The target is a putative phage protein (predicted DNA packaging) from Pectinatus, or possibly one domain of it.

Target sequence: MIVEITETKTYLRVDGDYDDALIKGLMLAGQEICLGILRVEESEADAKNEQLRTAIFYAVSYLYEHREEADHAALVRTLKALLSSIRKEAF

Starting minibinder sequence: MTEEQKERIRKAVHQFDSAVYEAFFEILLAIPDDEDKREEVRRAIRDFNEASEDFTDEVERIINQ

Computed backbone of the complex, before any changes:
């Protein structure tokens, strides 16, 4: 897991444990989308890379706050922009 | 083709992409925390992302002829 639940909850400004199962699910889903965009396996990803960490936090925050009205294509477009400097070329 | 027609086509492409990415997110939330299953979905996401980019580029070429 590239990000931890505690830091993710800090990013979301969530104090309680009520939503921990949902937040963990969103963290995993956000991570997998970002890794797919990057064309890398989790073992190849730099967990300290701030662009990658920011993209995952953004995905979690977006879906945590906007799940009912989410525009998933717009989310992915934003993630691609956040990840553009580290994305492998599709050669 | 009018600019309004081009935008209707772009919106249709956007809406299709959104439905597929939503399905990927829903699948990831529904499956057990299982590295092998997550890896399978990650590969599908990568493959769709490539196909979607190629499709969008081709649509843009066609409507701007």
């Amino acid at each position: 897991m590239i990000v931890e639940i505690t830091e993710t909850k800090t990013y979301l400004r969530v104090d309680g444990d009520y939503d921990d199962a949902l937040i963990k699910g969103l963290m995993l889903a956000g991570q997998e989308i970002c890794l797919g965009i990057l064309r890398v396996e989790e073992s190849e990803a730099d967990a300290k890379n701030e662009q990658l960490r920011t993209a995952i936090f953004y995905a979690v925050s977006y879906l945590y706050e906007h799940r009912e009205e989410a525009d998933h294509a717009a989310l992915v477009r934003t993630l691609k922009a956040l990840l553009s400097s580290i994305r492998k070329e599709a050669f | 083709m009018t600019e309004e027609q081009k935008e209707r086509i772009r919106k249709a492409v956007h809406q299709f992409d959104s439905a597929v990415y939503e399905a990927f997110f829903e699948i990831l939330l529904a499956i057990p925390d299982d590295e092998d299953k997550r890896e399978e979905v990650r590969r599908a996401i990568r493959d769709f992302n490539e196909a979607s980019e190629d499709f969008t580029d081709e649509v843009e070429r066609i409507i701007n002829q």

Every structure and binding outcome here is a computed prediction, not a measurement.

What happens with the mutations S18P, in the binder's first helix, and E39N, in its second?

The predicted effect is strongly negative. Ser18 hydrogen-bonds to the backbone of target His72 and Ala73, whereas this candidate cannot be placed reliably on the target. Proline lacks the hydroxyl and disrupts helices, making it the likelier cause, though E39N is not tested alone.

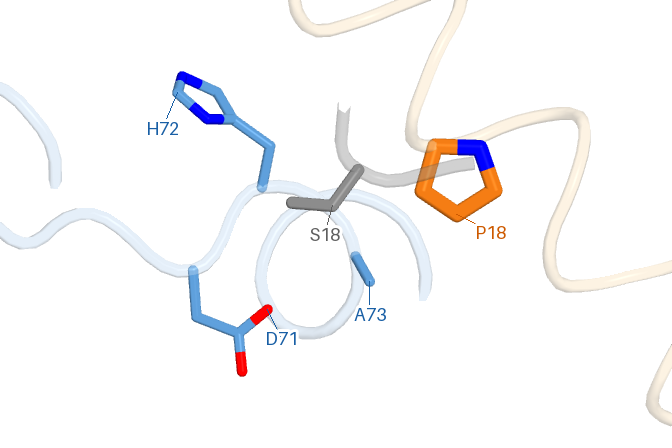
S18P near target Asp71, His72 and Ala73, with the old side chain gray, the new one orange and target residues blue. These views use one predicted model apiece and draw its polar contacts as dashes; some don't hold up in repeat predictions, and the text doesn't count them.

What about E22K in the first helix, with E39R?

The predicted effect is positive, and both mutations carry forward into the current lead. Lys22 touches target His72 just as glutamate did. Arg39 rests against target Glu41, where the binder previously put another negative charge, so relieving that repulsion may contribute.

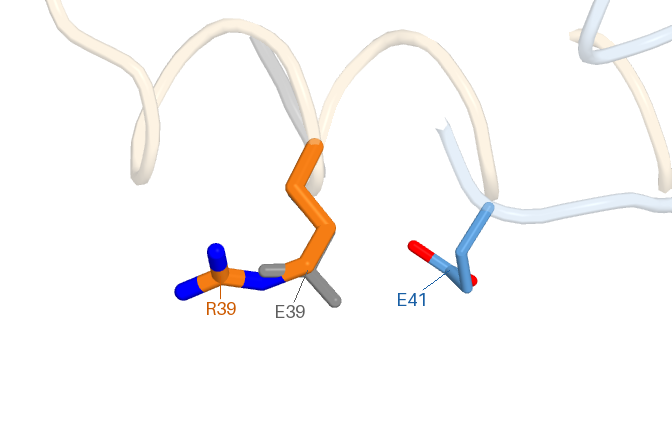
E39R beside target Glu41.

How do E50D and E53D, both in the second helix, compare?

The predicted effect is neutral, and the current lead stands. Asp50 forms a salt bridge with target Arg39, which Glu50 only grazed. Asp53 keeps the bridge to target Lys80 but loses Arg87, so gain and loss may cancel.

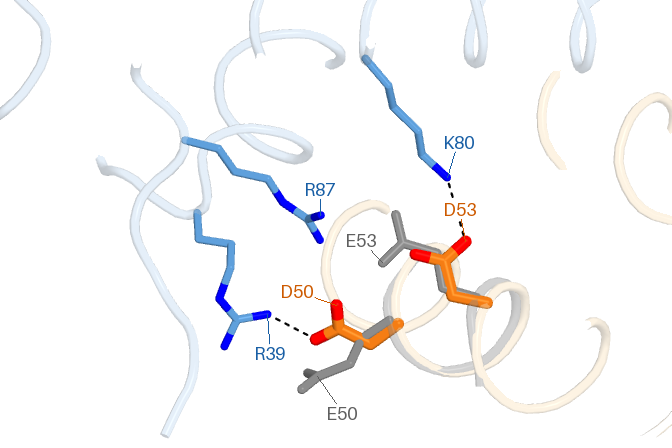
E50D and E53D with target Arg39, Lys80 and Arg87.

And if E50D is paired with I45V, on the same helix?

This pairing has a positive predicted effect and becomes the current lead. The smaller Val45 keeps contact with target Ile33 and adds Gly36, suggesting a closer fit. Asp50 bridges target Arg39 and Arg87, with the binder's Glu53 still present. Either mutation could account for the gain.

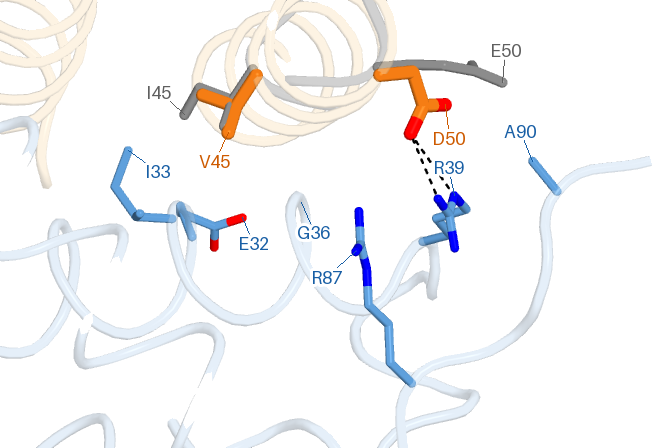
I45V and E50D near target Ile33, Gly36, Arg39 and Arg87.

What follows from L29A in the first helix, with E53Q?

The predicted effect is negative. The binder's Leu29 covers target Gly25, Leu26 and Ala29, while alanine reaches only Gly25. Uncharged Gln53 gives up the salt bridges to target Lys80 and Arg87. Both losses plausibly matter.

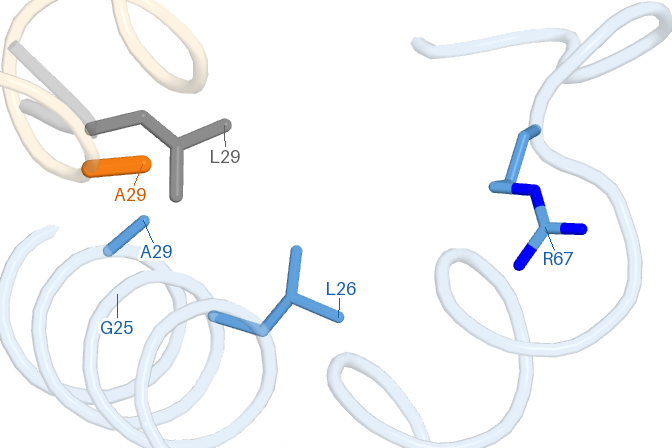
L29A facing target Gly25, Leu26 and Ala29.

How does a candidate with F25M in the first helix and R43K in the second fare?

Its predicted effect is negative. Phe25 sits among target Ala29, Ile33, Leu63, His72 and Leu75, a largely hydrophobic pocket that the slimmer methionine fills without reaching Leu75. Lys43 stays positively charged but does not sustain arginine's salt bridge to target Glu41.

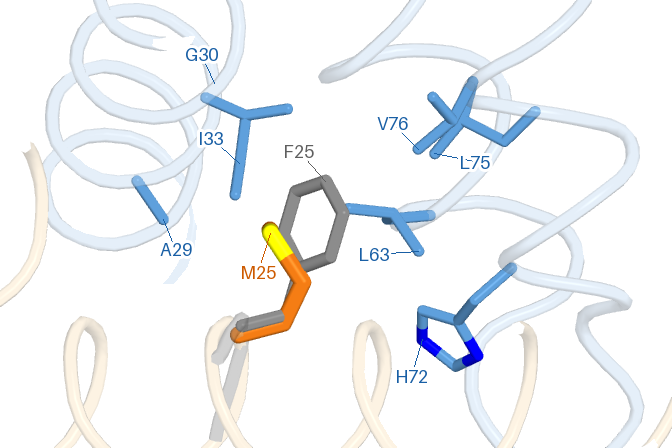
F25M among target Ala29, Ile33, Leu63, His72 and Leu75.

What do D17L in the first helix and N49T in the second bring?

They bring a positive predicted effect, and both join the current lead. The contacts do not explain why. Leu17 only brushes target Ala73, as aspartate did, and Thr49 trades a hydrogen bond to target Lys80 for faint contact with Ile37, Lys80 and Arg87.

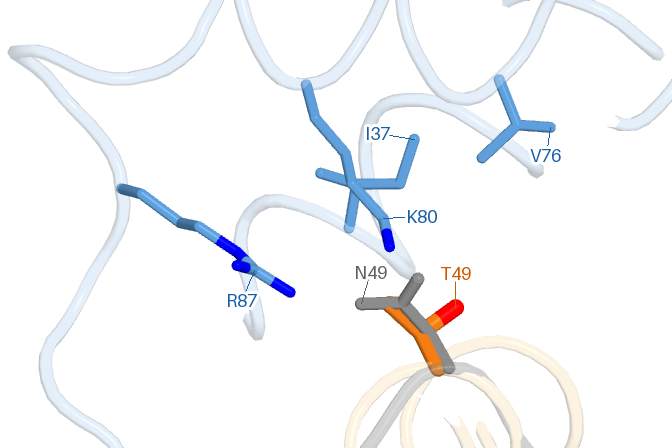
N49T near target Ile37, Lys80 and Arg87.

What if the first helix takes K22L and L28Q?

The predicted effect is sharply negative. Leu22 still touches target His72, but Gln28 loses leucine's contact with target Ile33, keeping Ala29 and Glu32. A polar amide probably suits this hydrophobic edge poorly, although losing the charge of Lys22 may also count.

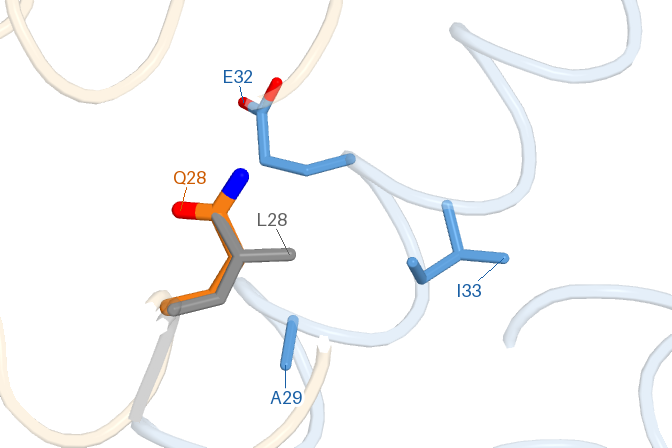
L28Q beside target Ala29, Glu32 and Ile33.

How do Y21W in the first helix and R38Y in the second play out?

Together they have a strongly negative predicted effect. Trp21 keeps tyrosine's contacts with target His72 and Val76 and adds Ile33, while Tyr38 adds target Leu28 to Glu32. Extra contact is evidently not enough. Possible costs are the lost positive charge beside Glu32 and a broken bridge from the binder's Glu53 to target Arg39.

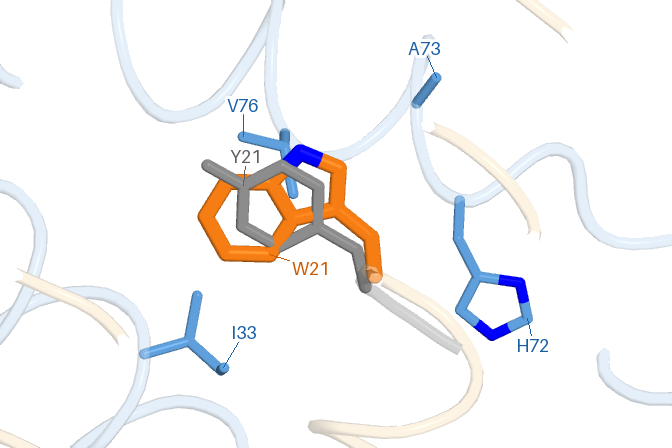
Y21W with target Ile33, His72 and Val76.

What comes of F25R with R42A in the second helix?

A large negative effect is predicted, and the binder docks differently. Arg25 abandons most of the pocket and lies near the like-charged target Arg67. Ala42 cannot make arginine's salt bridges to target Glu32, Glu41 and Glu42. Either change could unseat the binder.

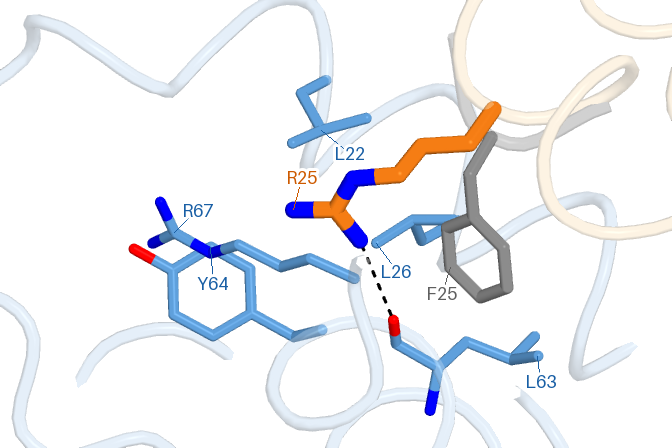
F25R near target Leu22, Leu63 and Arg67, with the old binder laid onto the new pose.

What about F25E together with R39F?

Here the predicted effect is negative. Glu25 bridges target Arg67 and hydrogen-bonds to His72, but loses Ala29, Ile33 and Leu75. These polar bonds seem not to repay the hydrophobic packing. The binder's Phe39 leans on target Glu41, which arginine only skimmed, but offers no complementary charge.

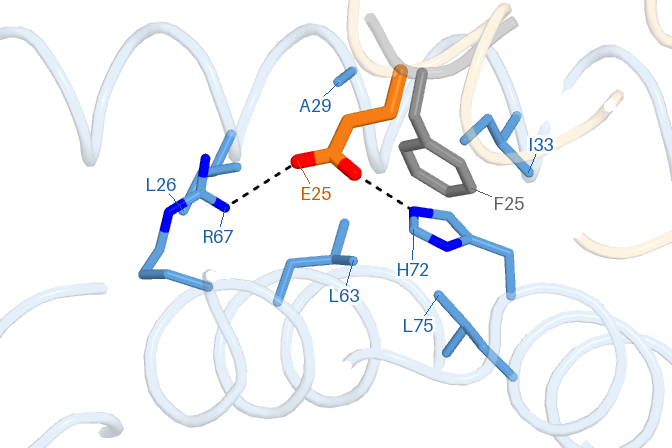
F25E among target Ile33, Leu63, Arg67, His72 and Leu75.

Where do Y21M and E53N leave the design?

They leave it far behind, with a negative predicted effect. Met21 retains target His72 and Val76, though without a ring. In the current lead, Glu53 bridges target Arg39, Lys80 and Arg87; Asn53 manages only a hydrogen bond to Lys80, the more visible loss.

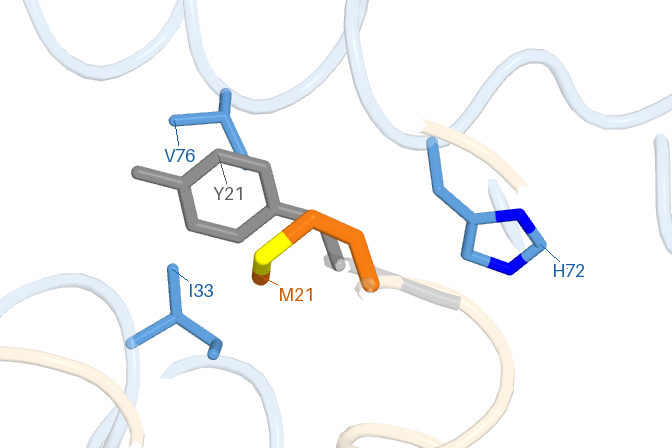
Y21M beside target His72 and Val76.

And Y21L combined with R43L?

The predicted effect is heavily negative. Leu21 touches target His72, Val76 and now Ala73, but the binder's Phe25 slips off target Ala29, hinting at altered seating. Leu43 loses the bridge to target Glu41, although the binder's Arg39 picks one up.

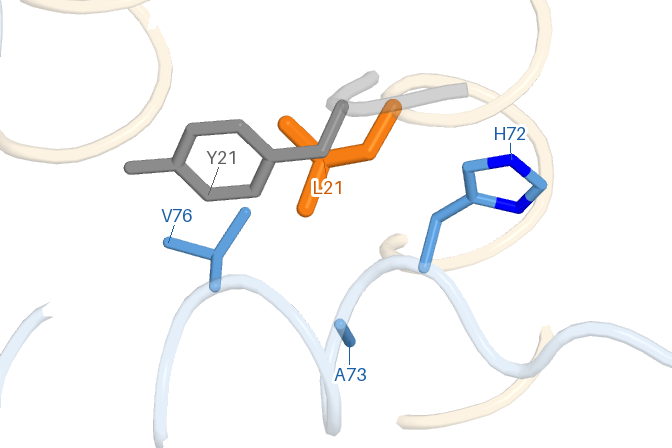
Y21L with target His72, Ala73 and Val76.

What does R46E in the second helix do alongside E53D?

The pair's predicted effect is strongly negative. Glu46 touches target Gly36 and Arg39 as arginine did, so its contacts reveal no cost of the charge reversal. The shorter Asp53 keeps target Lys80 and Arg87 but no longer reaches Arg39.

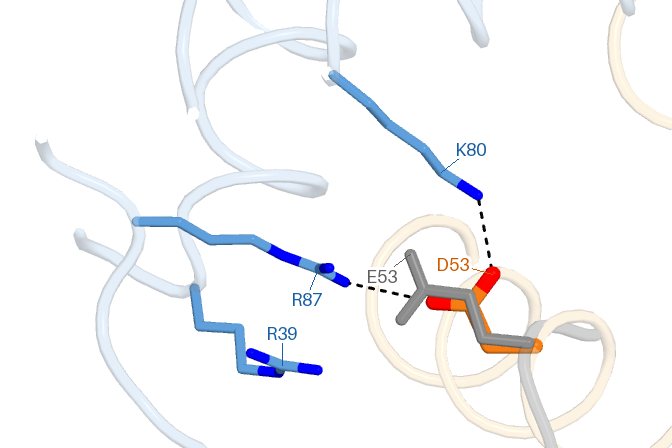
E53D facing target Arg39, Lys80 and Arg87.

How does the interface respond to V45Q and E53A?

The predicted effect is negative by a wide margin. Polar Gln45 only grazes target Glu32 and Ile33, where valine sat against Ile33 and Gly36. Ala53 loses all of glutamate's salt bridges. The binder's Phe25 also loses target Ile33 and Leu75, suggesting that the disturbance spreads.

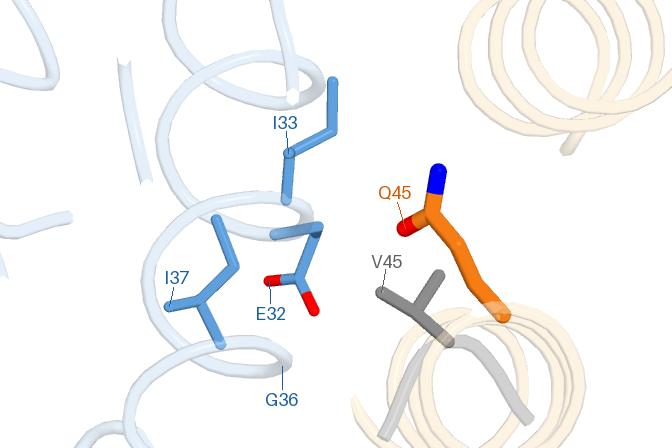
V45Q near target Glu32, Ile33 and Gly36.

What if E53D comes with R39E?

A negative effect is predicted. The binder's Glu39 again puts like charge beside target Glu41, and Asp53 again misses target Arg39. The setback is smaller than with R46E, suggesting that Arg46 matters more than its contacts show.

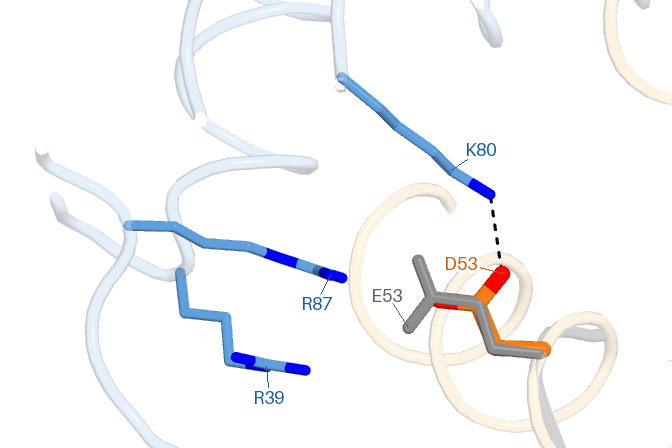
E53D with target Arg39, Lys80 and Arg87.

What results from H14L and L28I in the first helix?

The predicted effect is negative. His14 hydrogen-bonds to target Asp71 and lies against Ala73 and Ala74, whereas leucine cannot make that bond and only brushes Ala73. The binder's Ile28 exchanges target Ile33 for target Leu28, so branching may matter even between similar hydrophobic side chains.

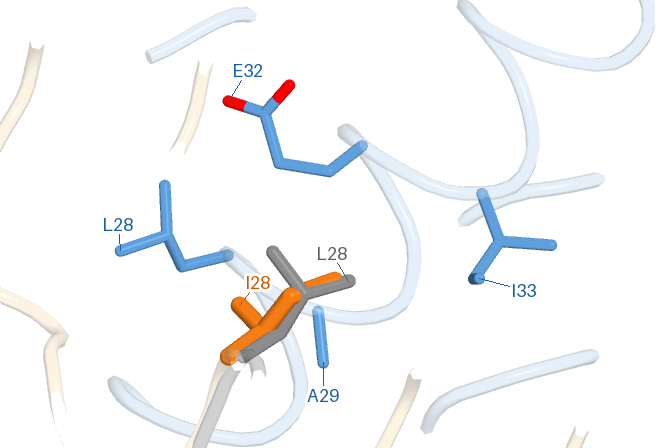
L28I beside target Leu28, Ala29, Glu32 and Ile33.

Which design comes out best, and what does this target want from a binder?

The best candidate carries D17L, E22K, E39R, I45V, N49T and E50D. It is predicted to bind far better than the start, with a confidently modelled interface.

Final sequence: MTEEQKERIRKAVHQFLSAVYKAFFEILLAIPDDEDKRREVRRAVRDFTDASEDFTDEVERIINQ

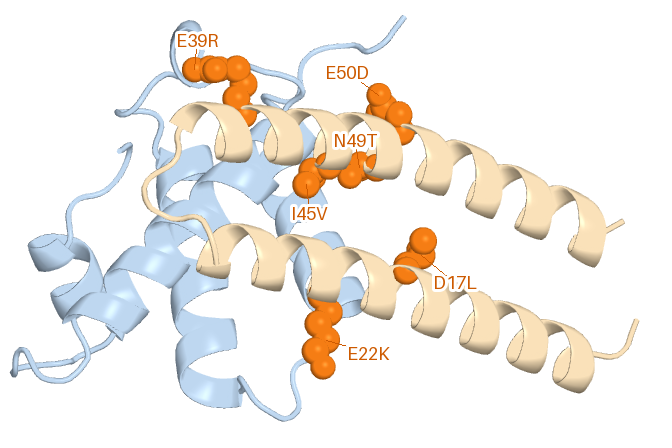
The final complex, with the target pale blue, the binder pale orange and side chains that differ from the start as orange spheres.

Mutations always came in pairs, so individual preferences are inferences. On the binder's first helix, the predictions favor Phe25 in the hydrophobic pocket, flanked by Leu28 and Leu29, with Tyr21 against target His72 and Val76. His14 and Ser18 supply hydrogen bonds along target Asp71 to Ala73.

On the second helix, they favor a compact Val45 against target Ile33 and Gly36, along with matched charges. The binder's arginines at 38, 39, 42 and 43 face the acidic patch of target Glu32, Glu41 and Glu42, while its Asp50 and longer Glu53 meet the basic patch of target Arg39, Lys80 and Arg87. Arg46 appears worth keeping too.

The predictions argue against proline at binder position 18, replacing Tyr21 or Phe25, polar side chains at 28 or 45, an acid at 39, and shortening or neutralizing Glu53.